Target, a Bet v I/Major latex protein domain-containing protein from Ranunculales: MVTGSFSDEFTSSIPPKRFWSAAIVDSHILIPKIAPQYIESIELEGDGGAGTIKTFKFGQVVKDMKVVKNRVDVLDPENFLYKYSVVGGSGKFETASFQIKVEASSDGGSVVKISGEYSTVGDYVPTETESNAAKGGTVRMLKAVEGYLIAKPDAYA

Starting design, a 90-residue minibinder: MLKLKFVYDGKSYEVEVEDKDVIPASELDLPDDVKKIWVNIIDDDGEDEVAILVEFEDENGDSNFAVFENSPVVEGEVLEVDLSKPANIQ

The two are predicted to dock like this:
């Protein structure tokens, strides 16, 4: 079993509540609408809060045509804290869990922080490409949502 | 079928695209840090709009998006996108 972790962050001009509402709370509607080439659908089993299962069906730009299931572990709108774990379609990972935290920045926008931790099946060591793909996919989707919010000032206002 | 005209550095590139296209930058002779152009038609209150995202490699080597204002879909017209004026990178 090999364990690892990663973290990343970016800043945004979008205020935290607006970013949270679009990118986290309404993501299952919004993301397939704005980037179906990447995520074709997100189906929910639950109300969106802790215990909800989200089934991601990836679109044409993801070459393996993967289906991944995540469980919501924490949905905390007061602290803009979202935690989730992969429960299906994880491949060579025994466990994988992730956190997204949205914090206010001093200029009225946001600092979006992403982190994850994992363990592998057996002695498998993830390549740098595999590790970066999980992080990069999440950041890519969050930035696509940011782009939509910039292009549509009244959305989620 | 949409007709787009990308304008950059005094040059223009015309292309016909469909909803949900992802166009490699190599087809458009764009700068090396531009990777892909994502084209989506999004319904906004009963009006279809074209949303353009340009995926590029930023100064840290990470993927990022340049975002452009959505434009109404107008049949038969060429939509011009000035790649030097992204809405999110000012």
């Amino acid at each position: 079993m090999v364990t690892g972790s990663f973290s990343d962050e970016f800043t945004s001009s979008i205020p935290p509540k607006r970013f949270w509402s679009a990118a986290i709370v309404d993501s299952h509607i919004l993301i397939p609408k704005i980037a179906p080439q990447y995520i074709e659908s997100i189906e929910l089993e639950g109300d969106g809060g802790a215990g909800t299962i989200k089934t991601f069906k990836f679109g044409q730009v993801v070459k393996d045509m993967k289906v991944v299931k995540n469980r919501v572990d924490v949905l905390d709108p007061e602290n803009f804290l979202y935690k989730y774990s992969v429960v299906g379609g994880s491949g060579k990972f025994e466990t994988a869990s992730f956190q997204i935290k949205v914090e206010a920045s001093s200029d009225g926008g946001s600092v979006v922080k992403i982190s994850g931790e994992y363990s592998t099946v057996g002695d498998y060591v993830p390549t740098e490409t595999e590790s970066n793909a999980a992080k990069g996919g999440t950041v890519r989707m969050l930035k696509a949502v940011e782009g939509y919010l910039i292009a549509k000032p009244d959305a989620y206002a | 079928m949409l007709k787009l005209k990308f304008v950059y550095d005094g040059k223009s590139y015309e292309v016909e695209v469909e909803d949900k296209d992802v166009i490699p930058a190599s087809e458009l002779d764009l700068p090396d840090d531009v990777k892909k152009i994502w084209v989506n038609i999004i319904d906004d209150d009963g009006e279809d709009e074209v949303a353009i995202l340009v995926e590029f490699e930023d100064e840290n080597g990470d993927s990022n998006f340049a975002v452009f204002e959505n434009s109404p879909v107008v049949e038969g017209e060429v939509l011009e996108v000035d790649l030097s004026k992204p809405a999110n990178i000012q």

The site has two parts. One is the end of a target helix and the loop after it, K33 to Y38, with Q60 nearby. Binder strands 3 and 4 meet it through packing and hydrogen bonds. The other runs along a helix from target R140 to the loop residue K152. Binder strand 6 lies against this helix, and acidic binder side chains pair with the positive charges at either end.

All structures and outcomes here come from a structural model, so they are plausible predictions that no experiment has checked. Each round makes one edit to the template, the best binder so far.

## Round 1: K20->T

K20->T is computed to be unfavorable. In the template, K20 on strand 3 rests against target P36, and its backbone hydrogen-bonds to target Q60. With threonine, the model cannot place the binder reliably. A short, branched side chain may be a poor substitute for the long aliphatic stem of lysine against the proline ring. K20 stays.

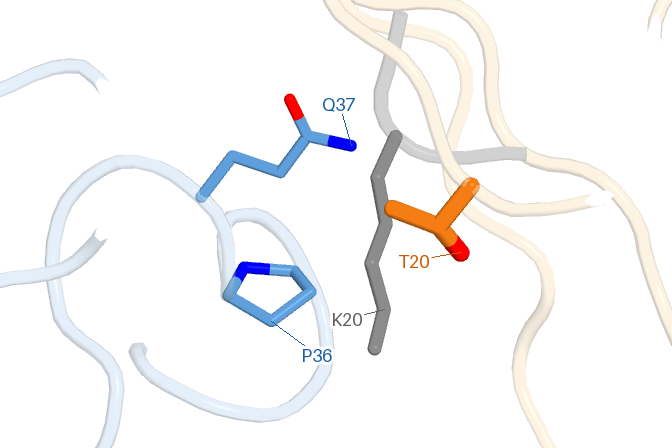
Binder edit K20->T near target P36 and Q37, with the old side chain gray, the new one orange and target residues blue. These views use one predicted model apiece and draw its polar contacts as dashes; some don't hold up in repeat predictions, and the text doesn't count them.

## Round 2: E69->M

With E69->M, computed binding goes up sharply. E69, on strand 6, has no lasting contact with the target, whereas methionine packs against target Y148, A151 and K152. A flexible, nonpolar side chain probably suits this surface of aromatic ring, methyl group and lysine stem.

Elsewhere, binder W38 picks up target V61 and binder V67 picks up target Y148, while the backbone bond from binder K20 to target Q60 drops out. M69 enters the template.

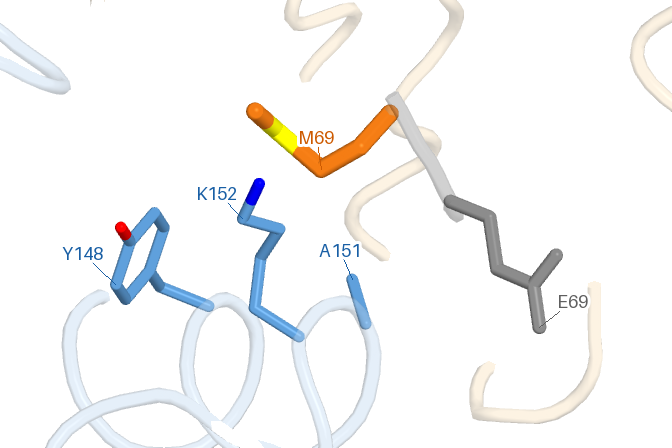
E69->M with target Y148, A151 and K152, the old binder laid onto the new pose.

## Round 3: V67->I

Computed binding goes down steeply with V67->I. The valine, on strand 6, sits against target G147, Y148 and A151. Isoleucine meets target A35 and A144 instead, and the whole binder shifts. New contacts form, including binder A51 with target I34, but binder K20 leaves target P36 and binder V22 leaves target Q37 and V61. The close fit over the glycine seems to have no room for an extra carbon. The template keeps V67.

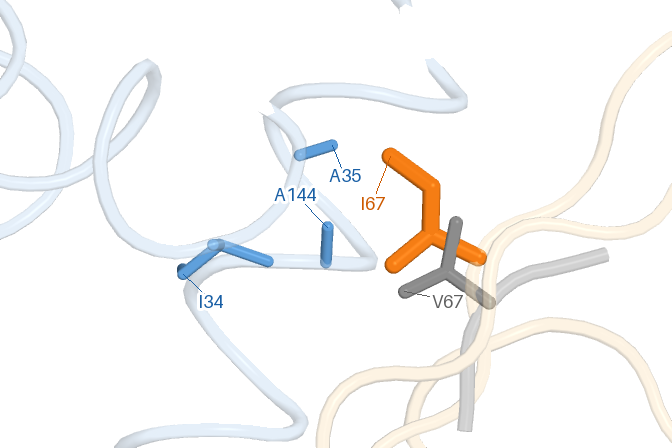
V67->I with target I34, A35 and A144, the old binder laid onto the new pose.

## Round 4: N88->I

The edit N88->I is computed to be unfavorable. N88 lies in a binder loop and leans on target I150, while isoleucine finds no stable partner. A hydrophobic neighbor is apparently not enough, perhaps because the branched side chain cannot point the same way from this loop. N88 is retained.

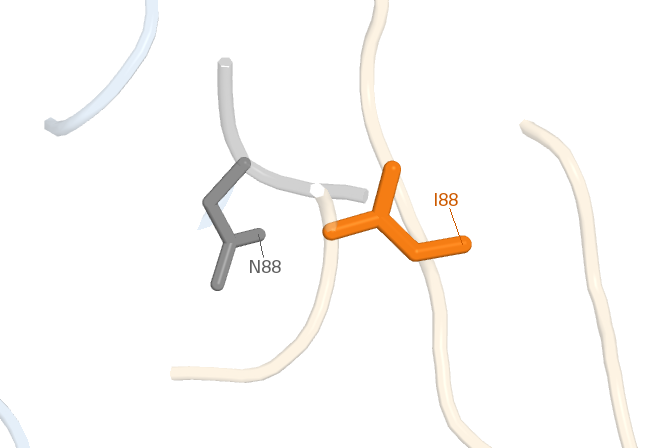
N88->I, the old binder laid onto the new pose, with no target residue near enough to draw.

## Round 5: D44->E

D44->E is computed to be favorable. The aspartate on strand 4 forms a salt bridge with target K152. Glutamate keeps it, adds another to target K33, hydrogen-bonds to target Y148, and packs against both Y148 and K152. The charge is unchanged, so the gain likely comes from reach: an added methylene lets the acid serve both parts of the site. E44 is carried forward with M69.

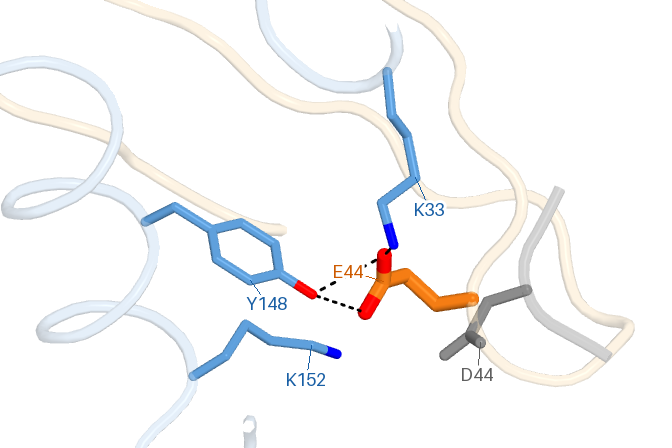
D44->E among target K33, Y148 and K152.

## Round 6: F65->V

After F65->V, computed binding goes down by a wide margin. The phenyl ring on strand 6 covers target R140, K143 and A144, and valine no longer reaches K143. Binder K20 also comes off target P36, and binder E44 loses its salt bridge to target K152. Valine is probably too small to span the alanine and the long side chains flanking it. F65 stays.

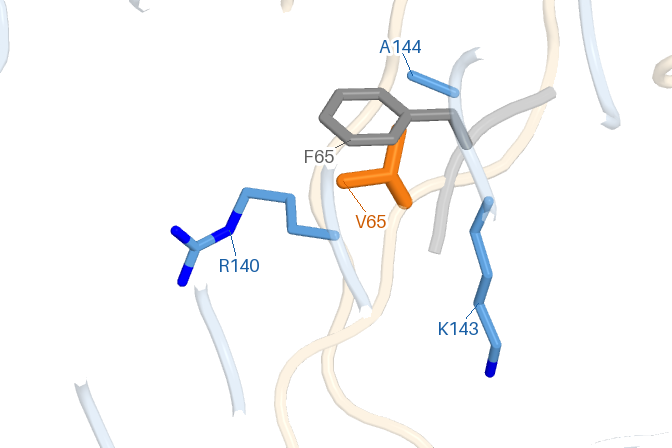
F65->V against target R140, K143 and A144.

## Round 7: E49->D

E49->D is computed to be strongly unfavorable. Either acid at this strand 5 position forms a salt bridge with target K152, so the differences lie elsewhere. Binder E44 stops packing against target Y148 and K152, and binder V22 loses target V61, though binder K20 gains target Q37. Holding the bridge with a shorter side chain may pull the surrounding contacts out of place. The template keeps E49.

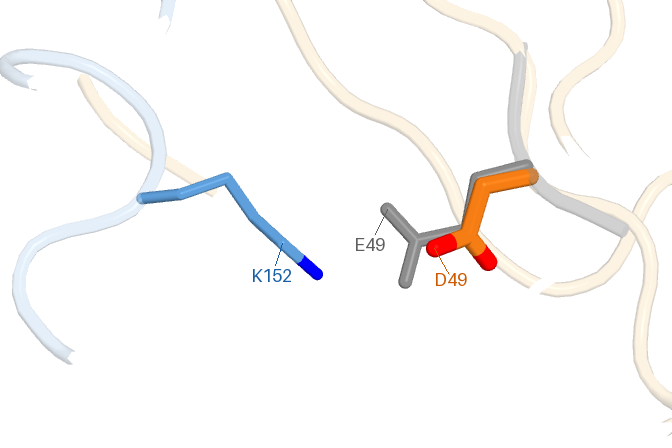
E49->D beside target K152.

## Round 8: F65->L

Computed binding goes down with F65->L. Of the phenylalanine's target partners, R140, K143 and A144, leucine holds only R140. Along the same stretch, binder N64 loses target K143 and binder M69 loses target K152, while across the site binder V22 gains target Q60. The cost is smaller than with valine, which suggests that size helps but a flat ring fits best. F65 remains.

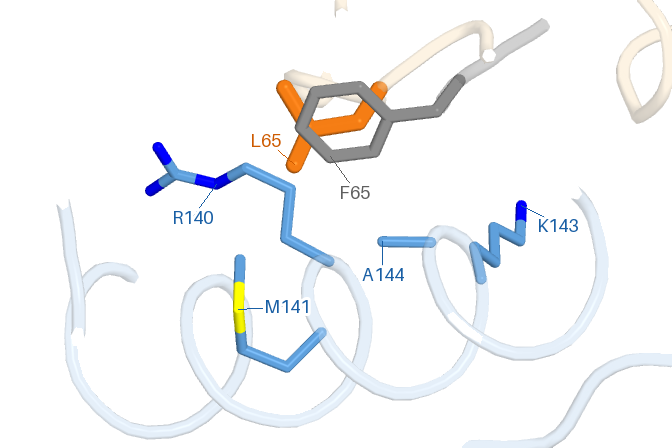
F65->L with target R140, M141, K143 and A144.

## Round 9: I42->E

With I42->E, computed binding goes down heavily. I42 on strand 4 packs against target K33, and the glutamate variant has no dependable docking. An acid beside a lysine might seem a natural pair, but this position probably needs nonpolar contact, and another negative charge could also repel binder E44. I42 is kept.

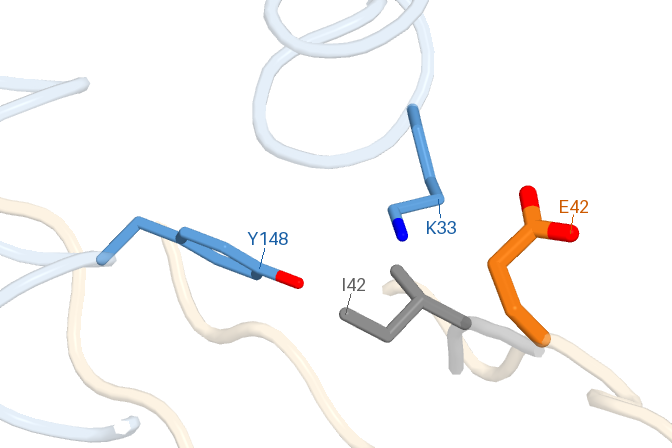
I42->E near target K33 and Y148.

## Round 10: L53->P

L53->P is computed to be very unfavorable. L53, on strand 5, only grazes target I34 and A35, yet with proline the model settles on no clear complex. Such light contacts hardly explain the loss. Proline lacks a backbone NH and fits poorly within a sheet, so it more likely disturbs the binder's own fold. L53 stays.

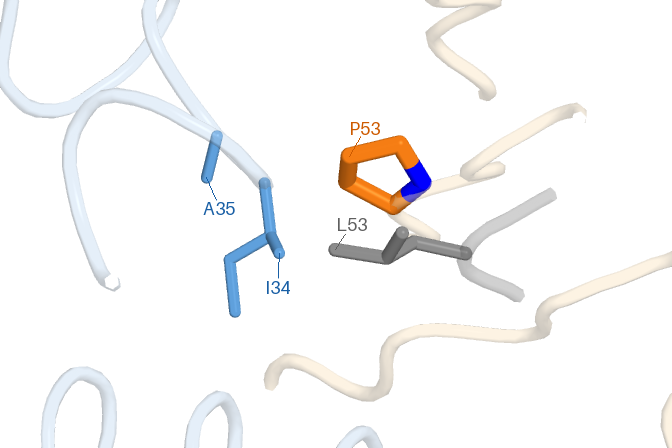
L53->P beside target I34 and A35.

## Round 11: F65->Y

For F65->Y, computed binding goes far down. Phenylalanine lies across target R140, K143 and A144, and although tyrosine keeps the ring, the binder's placement becomes uncertain. The hydroxyl may clash, or be buried without a partner. Together with valine and leucine, this points to a spot that is particular about both shape and polarity. The template keeps F65.

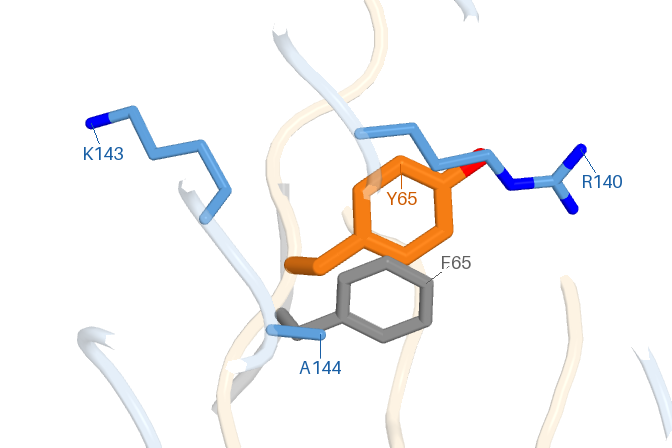
F65->Y with target R140, K143 and A144, the variant laid onto the template's pose.

## Round 12: K20->Y

The edit K20->Y is computed to be highly unfavorable. In the current template, K20 contacts target P36 while its backbone hydrogen-bonds to target Q37 and Q60. The tyrosine variant yields no trustworthy pose. Aromatic rings often stack well on proline, but here both threonine and tyrosine fall short, so a slender, flexible side chain may be what lets the backbone approach. K20 remains.

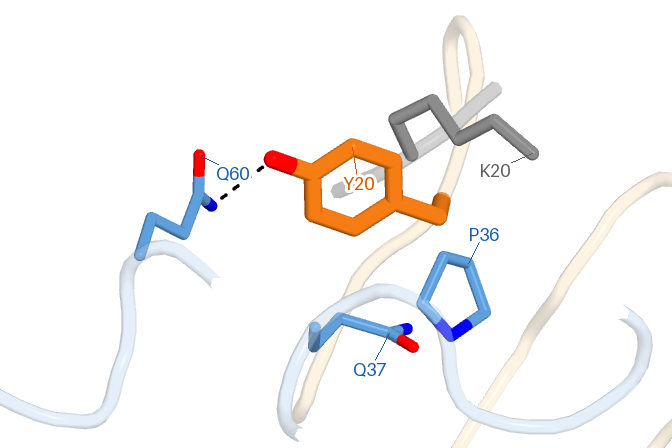
K20->Y with target P36, Q37 and Q60.

## Round 13: N40->L

Computed binding goes down sharply with N40->L. From strand 4, N40 hydrogen-bonds to the backbone of target I34 and to target Q37, and rests on target P36. Leucine is similar in size but its side chain can make neither bond, and the binder is no longer placed with any certainty. The amide likely fixes the strand's alignment with the target loop. N40 is retained.

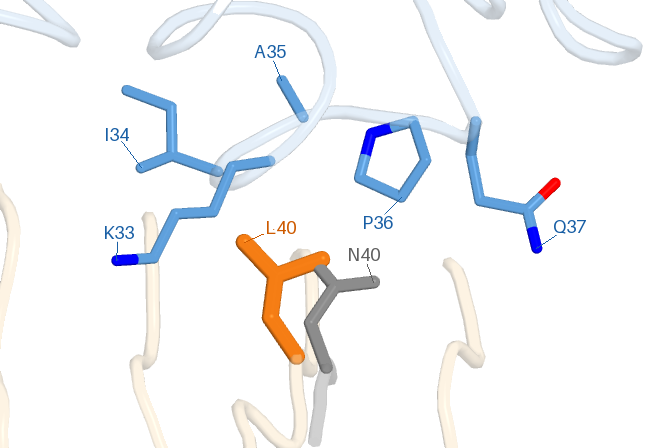
N40->L along target K33, I34, A35, P36 and Q37.

## Round 14: D21->L

D21->L is computed to be unfavorable. D21, on strand 3, makes only glancing contact with target Q37 in this template. With leucine there is a backbone hydrogen bond to Q37, but the neighboring binder K20 loses its packing on target P36. That loss may outweigh the bond, and a largely exposed position may simply prefer a polar residue. D21 stays.

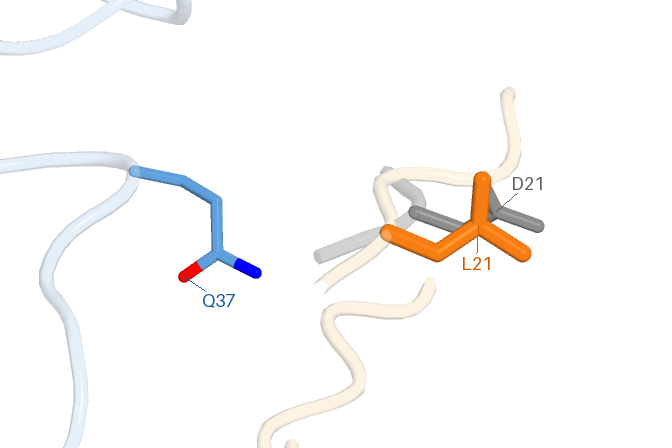
D21->L beside target Q37.

## Round 15: V67->R

After V67->R, computed binding goes down. Valine's packing against target G147, Y148 and A151 disappears, and arginine makes no persistent contact in return. Binder F68 now meets target I34, G147 and Y148, which may soften the loss, but other contacts lapse, including binder N64 with target K143 and binder M69 with target K152. As with isoleucine, the larger side chain seems not to fit. V67 is kept.

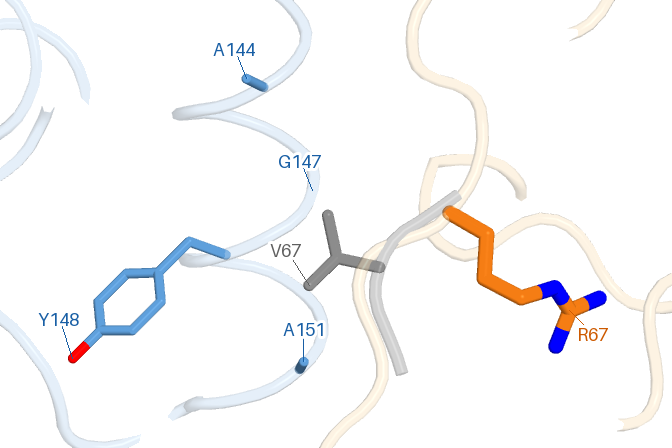
V67->R with target A144, G147, Y148 and A151.

## Round 16: W38->L

With W38->L, computed binding goes up. The tryptophan on strand 4 touches target Q37, Y38 and V61, and leucine keeps Q37 and Y38. Binder K36 and E55 now both hydrogen-bond to target Y38, and binder I42 adds packing on target I34. The smaller side chain plausibly makes room for polar partners to close around the tyrosine.

There is a price: binder E55 gives up its salt bridge to target R140, and binder E44 loses its bridge to target K152 and its packing on target Y148. L38 joins E44 and M69 in the template.

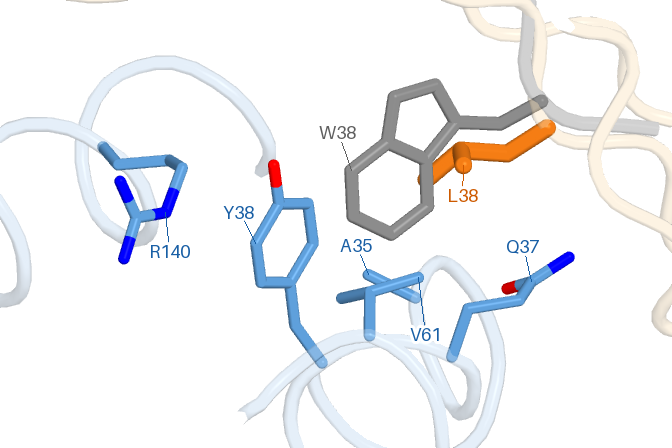
W38->L with target A35, Q37, Y38, V61 and R140.

## Round 17: V39->L

V39->L is computed to be strongly unfavorable. V39 only brushes target Q37, and the leucine variant gives no well-defined complex, so the contacts leave the result unexplained. Side chains alternate along a strand, and with binder L38 and N40 facing the target, V39 probably points from strand 4 into the binder's core, where extra bulk could distort the sheet. V39 stays.

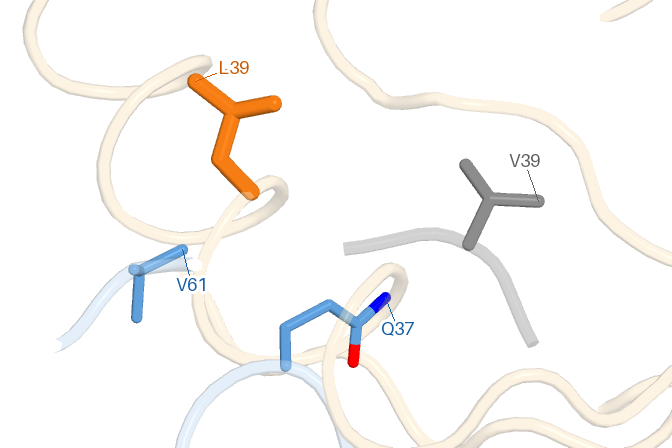
V39->L with target Q37 and V61, the variant laid onto the template's pose.

## Round 18: V22->I

Computed binding goes down greatly with V22->I. The valine on strand 3 nestles among target Q37, Q60 and V61, where two loops meet. With isoleucine the model finds no convincing arrangement, which suggests that valine already fills the available space. The template keeps V22.

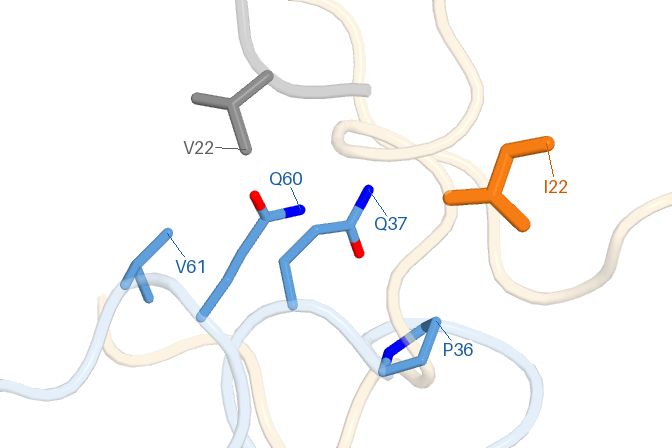
V22->I with target P36, Q37, Q60 and V61, the variant laid onto the template's pose.

## Final design

The best design is the template from round 16, carrying W38->L, D44->E and E69->M. Its computed binding is far above that of the start, and its interface is predicted with confidence.

Final sequence: MLKLKFVYDGKSYEVEVEDKDVIPASELDLPDDVKKILVNIIDEDGEDEVAILVEFEDENGDSNFAVFMNSPVVEGEVLEVDLSKPANIQ

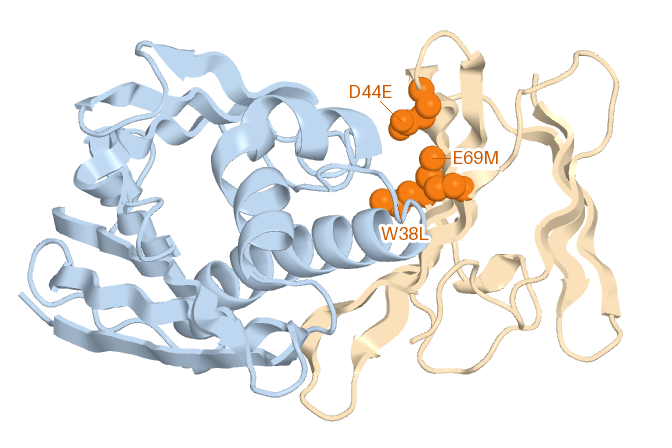
The whole final complex, target pale blue and binder pale orange, with the side chains that differ from the start as orange spheres.

## What the target wants

Along the target stretch from R140 to K152, the predictions favor a closely fitted nonpolar face on binder strand 6. That means a plain phenyl ring at 65 against target R140 and A144, a small valine at 67 over target G147 and A151, and methionine at 69 against target Y148, A151 and K152. The methionine gives the largest computed gain of the series. Nearby, binder N88 is preferred to isoleucine beside target I150.

At the target lysines, the predictions favor glutamate over the shorter aspartate. In the final design, binder E44 reaches target K33 and Y148, and binder E49 pairs with target K152. Binder position 42 does better as a nonpolar partner for target K33 and I34 than as another acid.

At the target loops, the favored binder has the hydrogen-bonding amide of N40, a slender K20 on target P36 with backbone bonds alongside, a polar D21, and a compact V22. Leucine is preferred to tryptophan at binder position 38, with binder K36 and E55 bonding to target Y38.

The predictions argue against added bulk at binder positions 22, 39 and 67, a smaller or hydroxylated side chain at 65, loss of the amide at 40, and proline in strand 5. Even residues that scarcely meet the target, such as binder V39 and L53, matter to computed binding, probably because they hold the sheet in shape.